Biochemist: The target is a CheC domain protein from Bacillota: MRAEYIRPFLAAAVEVLKTDFGVDRVERGELRIETSYYTTQEVTAIIGMTGEIEGTAMFGTNKTTARRMVEAVTGTLPPVFDELAESAFAEFGNVVCGRASMLFEQQGWQCTISPPTVVIGRGAIISNGGIQRLVVPLETPLGEVQLAVALRPAGQPARA

The starting nanobody, numbered sequentially along its chain, is: EVQLVESGGGVVQPGGSLRLSCAASGFHFQYYIMSWVRQAPGKGPEWVSRILAFTGITYYADSVKGRFTISRDNSKNTLYLQMNSLRPEDTALYYCARWQAKGVPFDSSSQGTLVTVSS

The two are predicted to dock like this:
């Protein structure tokens, strides 16, 4: 797993948090490499990536942070985590990964993202098919959002 | 370069309807939350409506709820605002913008389309 595969996701996540969610500052925690199974957080968005780079991107947070993220977009803090809050977190994952795929395209990599799947509940085990994960916590005034990517080249770019 | 081109404005009587369009280019429209903003003569800009990029969930200012409908067609890179039951106070320059959580959204590439509601 190469650090360059997480960089477009980091740049996109910081941009989206600042512009779309009104966050003033995002502090990046230590980059980790994880080889064990991924374990979900209270709210986890999972997006598939296919093309010249393949695998998964995962965004994890707790329900309180997710509710605050909903408030940033809707103007109303949901009193509980509900279907609307789930949809808003899926929106976050989609826009981050969509913008990250654009950055990959600019570097010459052709990629397609899947619709997000949101998993509710800590402790579900997700297999990355033997791909190591790069993990970066993002600290914000809304709370922590953990970014994890398990990506690899599916094959080399065409011989060009 | 980012371009947002509004159209569909005009003069309409109270109670009438108009449909505004915003043609987007120069960015991947499908990954941006979009909004409509209006500015009445002699007033500051006022946010009108917002639509999410993936889920398509919509939000409206209280002054337009039930009368205006925002929509998008990501395959055509186009944003729409259907305005029904128009009132004289809806008279304004209408423009589209990429959503920003702070302040009233503004995109310097947008020029707007004028809506005048008068007898």
């Amino acid at each position: 797993m190469r650090a360059e595969y997480i960089r477009p996701f980091l740049a996109a996540a910081v941009e989206v948090l600042k512009t779309d969610f009104g966050v003033d500052r995002v502090e990046r925690g230590e980059l980790r490499i994880e080889t064990s199974y991924y374990t979900t957080q209270e709210v986890t968005a999972i997006i598939g990536m296919t093309g010249e780079i393949e695998g998964t991107a995962m965004f994890g947070t707790n329900k309180t942070t997710a509710r605050r993220m909903v408030e940033a977009v809707t103007g109303t803090l949901p009193p509980v985590f509900d279907e609307l809050a789930e949809s808003a977190f899926a929106e976050f994952g989609n826009v981050v990964c969509g913008r990250a795929s654009m950055l990959f395209e600019q570097q010459g990599w052709q990629c397609t993202i899947s619709p997000p799947t949101v998993v509710i509940g800590r402790g579900a085990i997700i297999s990355n098919g033997g791909i190591q994960r790069l993990v970066v916590p993002l600290e914000t005034p809304l709370g922590e959002v953990q970014l994890a990517v398990a990506l690899r080249p599916a094959g080399q770019p065409a011989r060009a | 370069e980012v371009q947002l081109v509004e159209s569909g404005g005009g003069v309409v009587q109270p109670g009438g309807s108009l449909r505004l369009s915003c043609a987007a280019s120069g960015f991947h429209f499908q990954y941006y939350i979009m909004s409509w903003v209006r500015q009445a003569p002699g007033k500051g800009p006022e946010w009108v409506s917002r639509i999410l990029a993936f889920t398509g969930i919509t939000y409206y200012a209280d002054s337009v709820k039930g009368r205006f409908t925002i929509s998008r067609d990501n395959s055509k890179n186009t944003l729409y605002l259907q305005m029904n039951s128009l009132r004289p106070e809806d008279t304004a320059l209408y423009y589209c913008a990429r959503w920003q959580a702070k302040g009233v959204p503004f995109d310097s590439s947008s020029q707007g389309t004028l809506v005048t509601v008068s007898s």

Structural biologist: All structures and outcomes here come from computer prediction, with nothing measured in a lab.

Biochemist: What does Leu52Phe do in the binder's CDR2 loop?

Structural biologist: It is predicted to strengthen binding and is carried forward. Leu52 rests against the target's Glu91, whereas Phe52 also reaches Val73 and Ala88. The binder's Ile33 gains contact with Glu91 too. The larger ring probably fills a nonpolar space between target helices more completely.

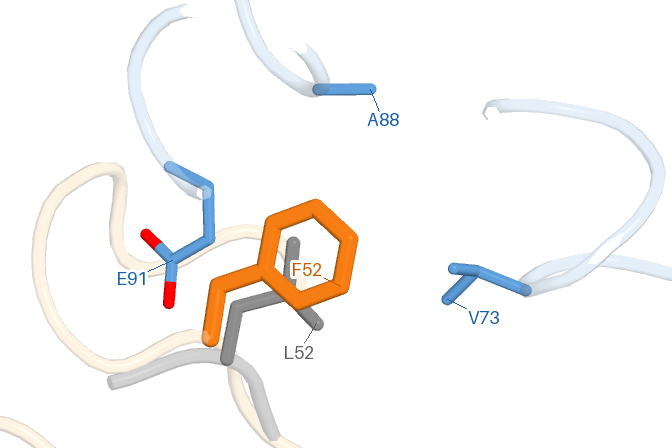
Leu52Phe is shown with the old side chain in gray, the new one in orange, and target residues Val73, Ala88 and Glu91 in blue. The close-ups each come from a single predicted structure, whose polar contacts are dashed; some don't hold up in repeat predictions, and the text doesn't count them.

Biochemist: And Phe54His, in the same loop?

Structural biologist: That variant scores about level with the best design so far, so Phe54 stays. Histidine keeps the backbone hydrogen bond to the target's Glu91 and still touches Asn94 and Pro116, but loses Ala90 and Pro115. A smaller, more polar ring seems to cover enough of this surface.

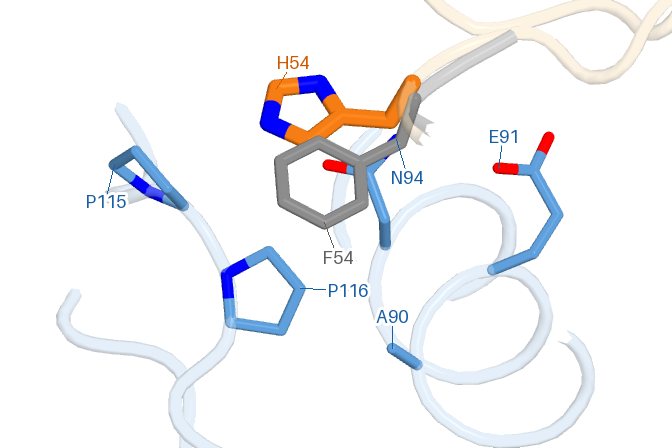
Phe54His is shown with target residues Ala90, Glu91, Asn94, Pro115 and Pro116.

Biochemist: What about Ala101Thr, in CDR3?

Structural biologist: It brings a large predicted loss. Ala101 lies against the target's Phe21 and forms a backbone-to-backbone hydrogen bond with Thr19. Such a close approach may leave no room for a branched side chain, but threonine cannot be placed reliably in the prediction, so crowding is only an inference.

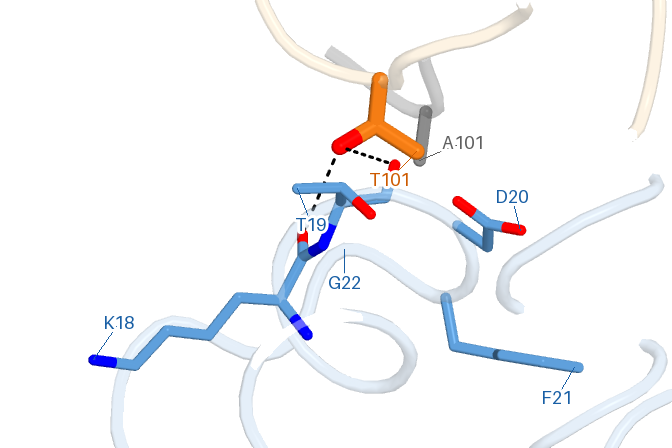
Ala101Thr is shown with the target stretch from Lys18 to Gly22.

Biochemist: How does Trp99Pro fare, also in CDR3?

Structural biologist: It is predicted to weaken binding. Trp99 touches the target's Asp20 and hydrogen-bonds to its backbone. Proline touches Thr19 and Asp20 but has no hydrogen bond donor. The binder's Ala101 also loses its bond to target Thr19, and binder Lys102 stops resting against target Gly22, suggesting that proline disturbs the loop's shape.

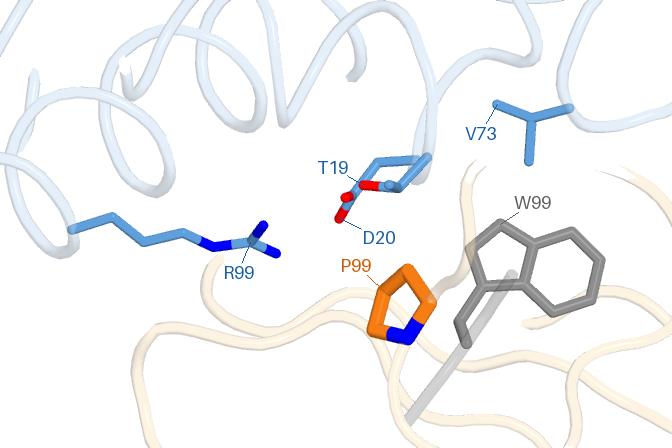
Trp99Pro is shown with target residues Thr19, Asp20, Val73 and Arg99.

Biochemist: What happens with Tyr32Val, in CDR1?

Structural biologist: The variant scores below the best design so far. Tyr32 lies against the target's Arg99 and Met102, whose long side chains suit an aromatic face. Valine makes no lasting contact with the target, probably because it is too short.

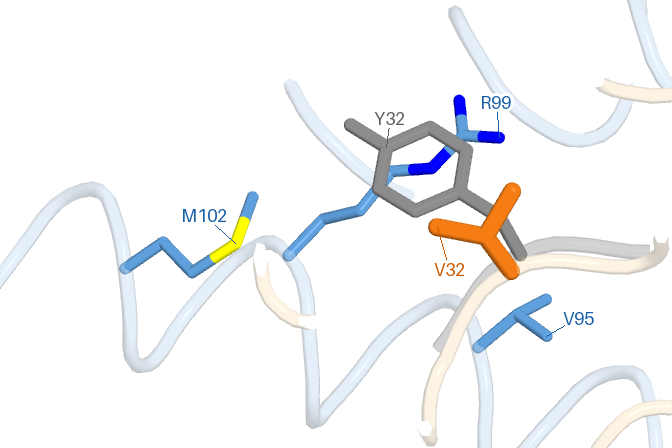
Tyr32Val is shown with target residues Val95, Arg99 and Met102.

Biochemist: Back in CDR3, what does Ala101Tyr do?

Structural biologist: It is predicted to impair binding severely. As with threonine, its placement is too uncertain to read contacts from. Both results fit the idea that this position must stay small for its backbone to meet the target's Thr19, and alanine remains.

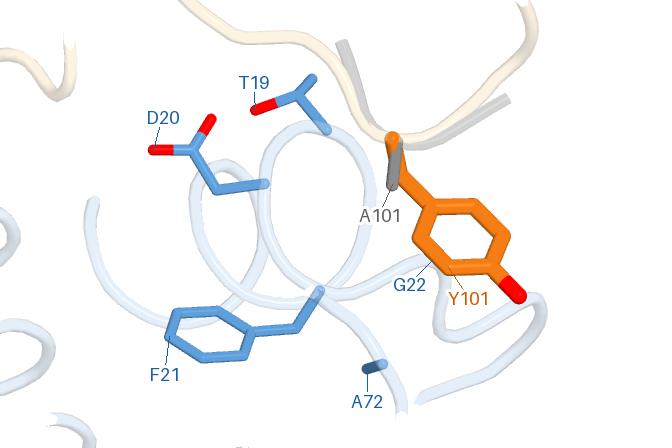
Ala101Tyr is shown with target residues Thr19, Asp20, Phe21, Gly22 and Ala72.

Biochemist: And Tyr31Pro, in CDR1?

Structural biologist: That scores far below the best design so far. Tyr31 touches the target's Gly98 and Ile113, while proline keeps Gly98 and trades Ile113 for Arg99 and Met102. The binder's Phe54 changes partners too, leaving target Ala90 and Pro115 and settling against Glu91, Val95 and Ile113. The new contacts apparently cannot make up for losing the aromatic ring and constraining the backbone.

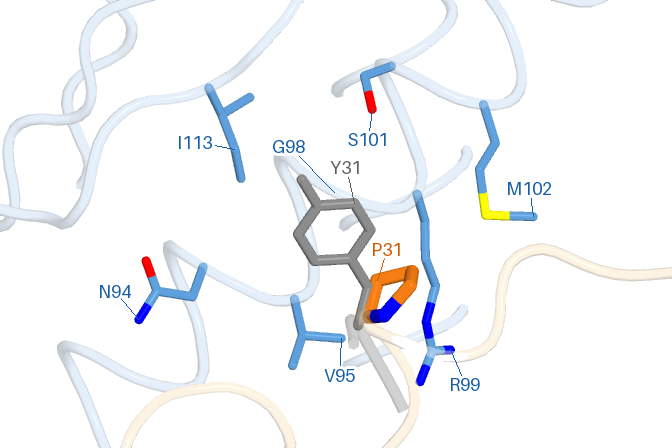
Tyr31Pro is shown with target residues including Gly98, Arg99, Met102 and Ile113.

Biochemist: What about His28Ile, earlier in that loop?

Structural biologist: The change is predicted to be harmful. Both side chains touch the target's Met102, but isoleucine cannot make histidine's hydrogen bond to Glu105. The binder's Tyr31 also swaps target Ile113 for Asn94. Either difference could contribute, and this variant does not separate them.

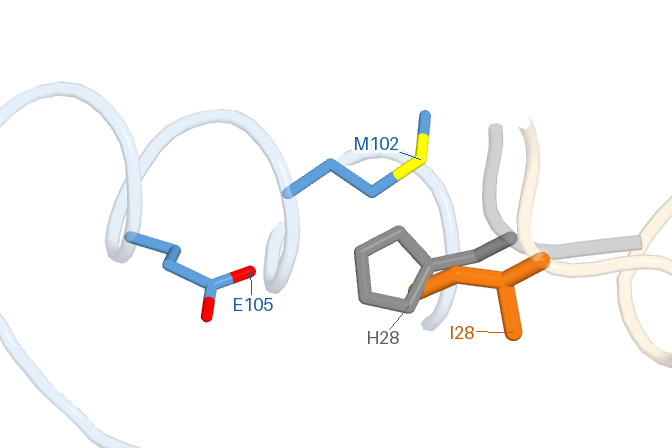
His28Ile is shown with target residues Met102 and Glu105.

Biochemist: How does Arg50Lys fare, at the base of CDR2?

Structural biologist: It gives a predicted gain and joins Phe52 in the best design so far. Lysine, like arginine, touches the target's Val73 and hydrogen-bonds to its backbone, so the contacts don't explain the difference. Perhaps the smaller end group fits more easily.

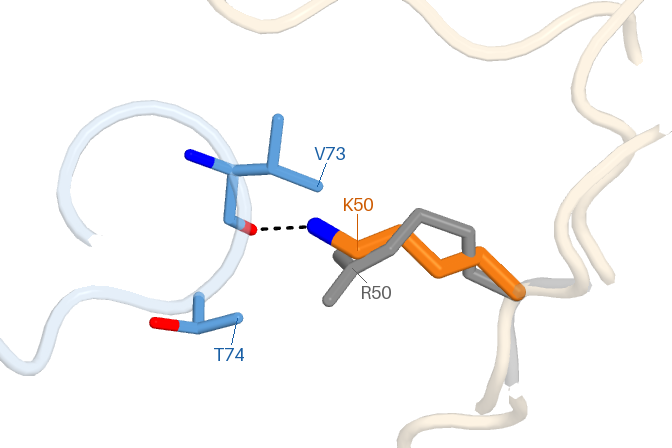
Arg50Lys is shown with target residues Val73 and Thr74.

Biochemist: And Lys50Leu, at the same position?

Structural biologist: This variant scores above the lysine design, so Leu50 is carried forward. It gives up the hydrogen bond but stays against the target's Val73, which the binder's Trp99 now touches as well. A compact, nonpolar side chain probably suits that valine better than a long, charged one that is costly to bury.

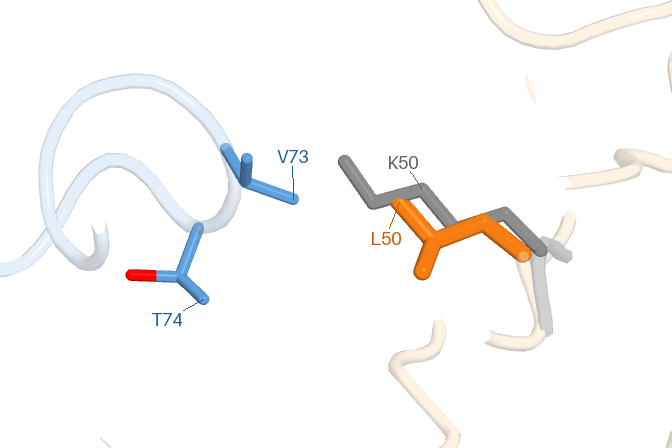
Lys50Leu is shown with target residues Val73 and Thr74.

Biochemist: What does Tyr32Asp do in CDR1?

Structural biologist: It is predicted to weaken binding. Aspartate forms a salt bridge with the target's Arg99, but the ring's packing against Arg99 and Met102 disappears, as does the backbone hydrogen bond between binder Tyr31 and target Arg99. Pairing the charges seems to be worth less than what it displaces.

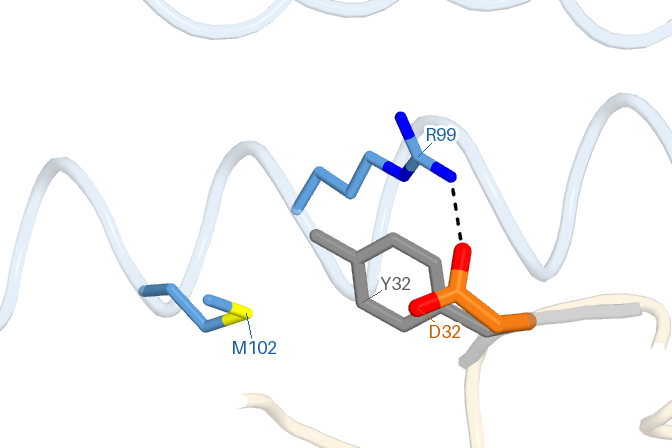
Tyr32Asp is shown with target residues Arg99 and Met102.

Biochemist: What about Thr55Asn, in CDR2?

Structural biologist: It is predicted to be harmless but brings no gain, so Thr55 stays. Threonine rests on the target's Ser87 and makes a backbone hydrogen bond to Glu91, whereas asparagine hydrogen-bonds to Ser87. Elsewhere, the binder's Phe54 gains target Ala90, while its Phe52 and Ile57 lose target Val73 and Leu84, respectively. These differences may roughly cancel.

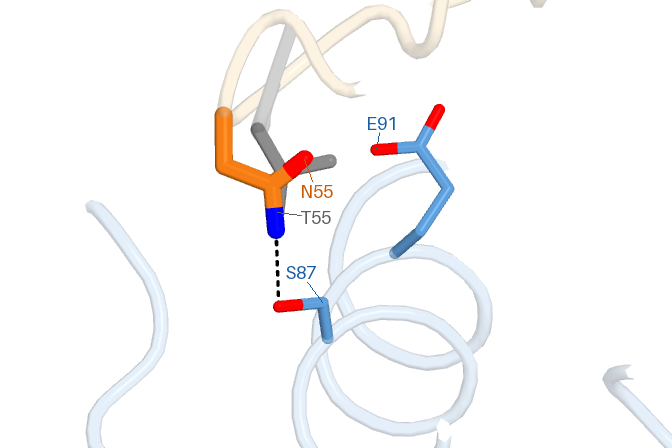
Thr55Asn is shown with target residues Ser87 and Glu91.

Biochemist: How does His28Val compare, in CDR1?

Structural biologist: It scores about the same as the best design so far, and His28 is retained. Valine keeps the target's Met102 and loses the bond to Glu105, just as isoleucine does, so that bond looks dispensable. Here, though, the binder's Tyr31 holds on to target Ile113 and adds Met102. The effect on Tyr31 may distinguish the two variants, although they also differ at binder position 50.

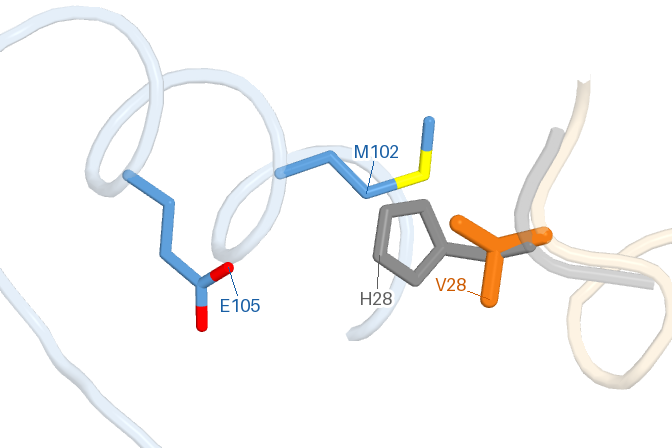
His28Val is shown with target residues Met102 and Glu105.

Biochemist: And Tyr31Leu, nearby?

Structural biologist: The result is a predicted loss. Leucine keeps the contact with the target's Gly98 and the backbone hydrogen bond to Arg99, but leans on Arg99 and Met102 instead of Ile113. The binder's Ile33 also loses target Glu91. Proline shares both losses, which suggests that tyrosine's long, flat ring is better at lying over the glycine and reaching Ile113.

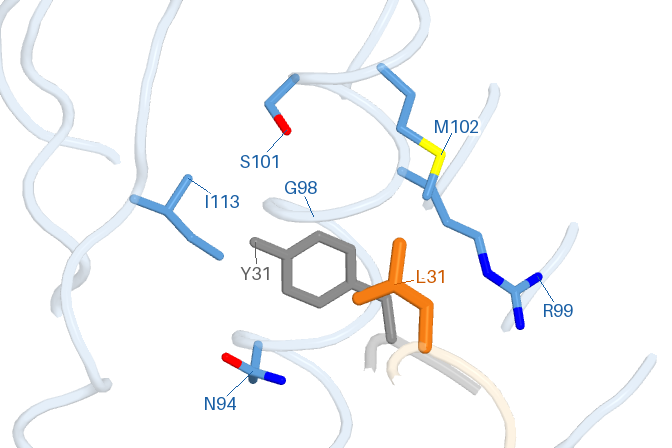
Tyr31Leu is shown with target residues including Gly98, Arg99, Met102 and Ile113.

Biochemist: What happens with Tyr32Ile, one residue along?

Structural biologist: It is predicted to be very harmful. Isoleucine only grazes the target's Arg99 and misses Met102, and the binder's Tyr31 loses its backbone hydrogen bond to that arginine. Like valine and aspartate, it seems unable to replace the broad ring, though the contacts don't settle why it costs more.

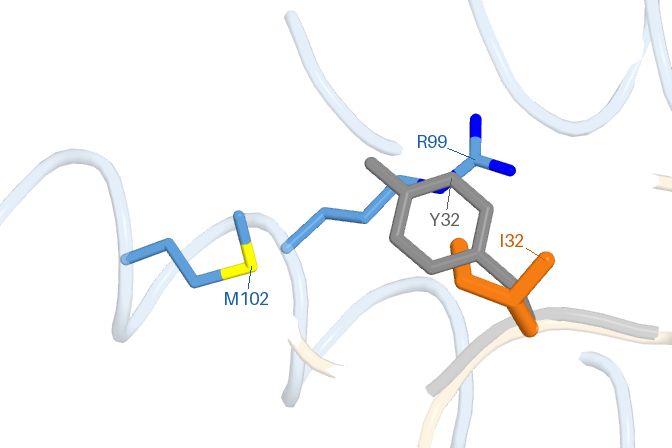
Tyr32Ile is shown with target residues Arg99 and Met102.

Biochemist: Which design comes out best overall?

Structural biologist: The one carrying Leu52Phe and Arg50Leu, the latter reached by way of lysine. It scores far above the starting design, and its interface is predicted with confidence. Its sequence is: EVQLVESGGGVVQPGGSLRLSCAASGFHFQYYIMSWVRQAPGKGPEWVSLIFAFTGITYYADSVKGRFTISRDNSKNTLYLQMNSLRPEDTALYYCARWQAKGVPFDSSSQGTLVTVSS

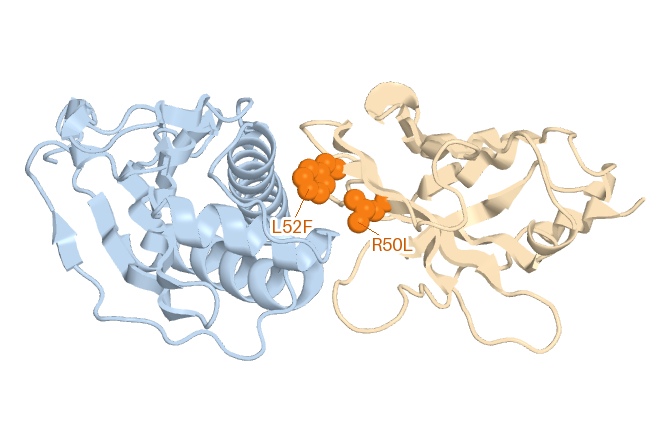
The final complex is shown with the target in pale blue, the binder in pale orange, and the changed side chains Leu50 and Phe52 as orange spheres.

Biochemist: So what does this target want from a binder?

Structural biologist: The predictions favor nonpolar packing around the target's Val73, supplied by the binder's Leu50, Phe52 and Trp99. Beside that patch, binder residues 53 to 55 make backbone hydrogen bonds to target Glu91. Histidine is tolerated at binder position 54, and asparagine at 55.

In CDR1, they favor tyrosine at 31, over the target's Gly98 and Ile113, and at 32, against its Arg99 and Met102. Binder position 28 accepts histidine or valine more readily than isoleucine. In CDR3, they favor Trp99 and a small Ala101, bonded to the target's backbone at Asp20 and Thr19. The binder's Lys102 forms a salt bridge with target Asp24, though no variant tests its value.

They argue against enlarging binder position 101, putting proline at 31 or 99, and trading either of those CDR1 tyrosines for an aliphatic side chain. Even a new salt bridge at 32 is predicted to be a poor exchange for the ring.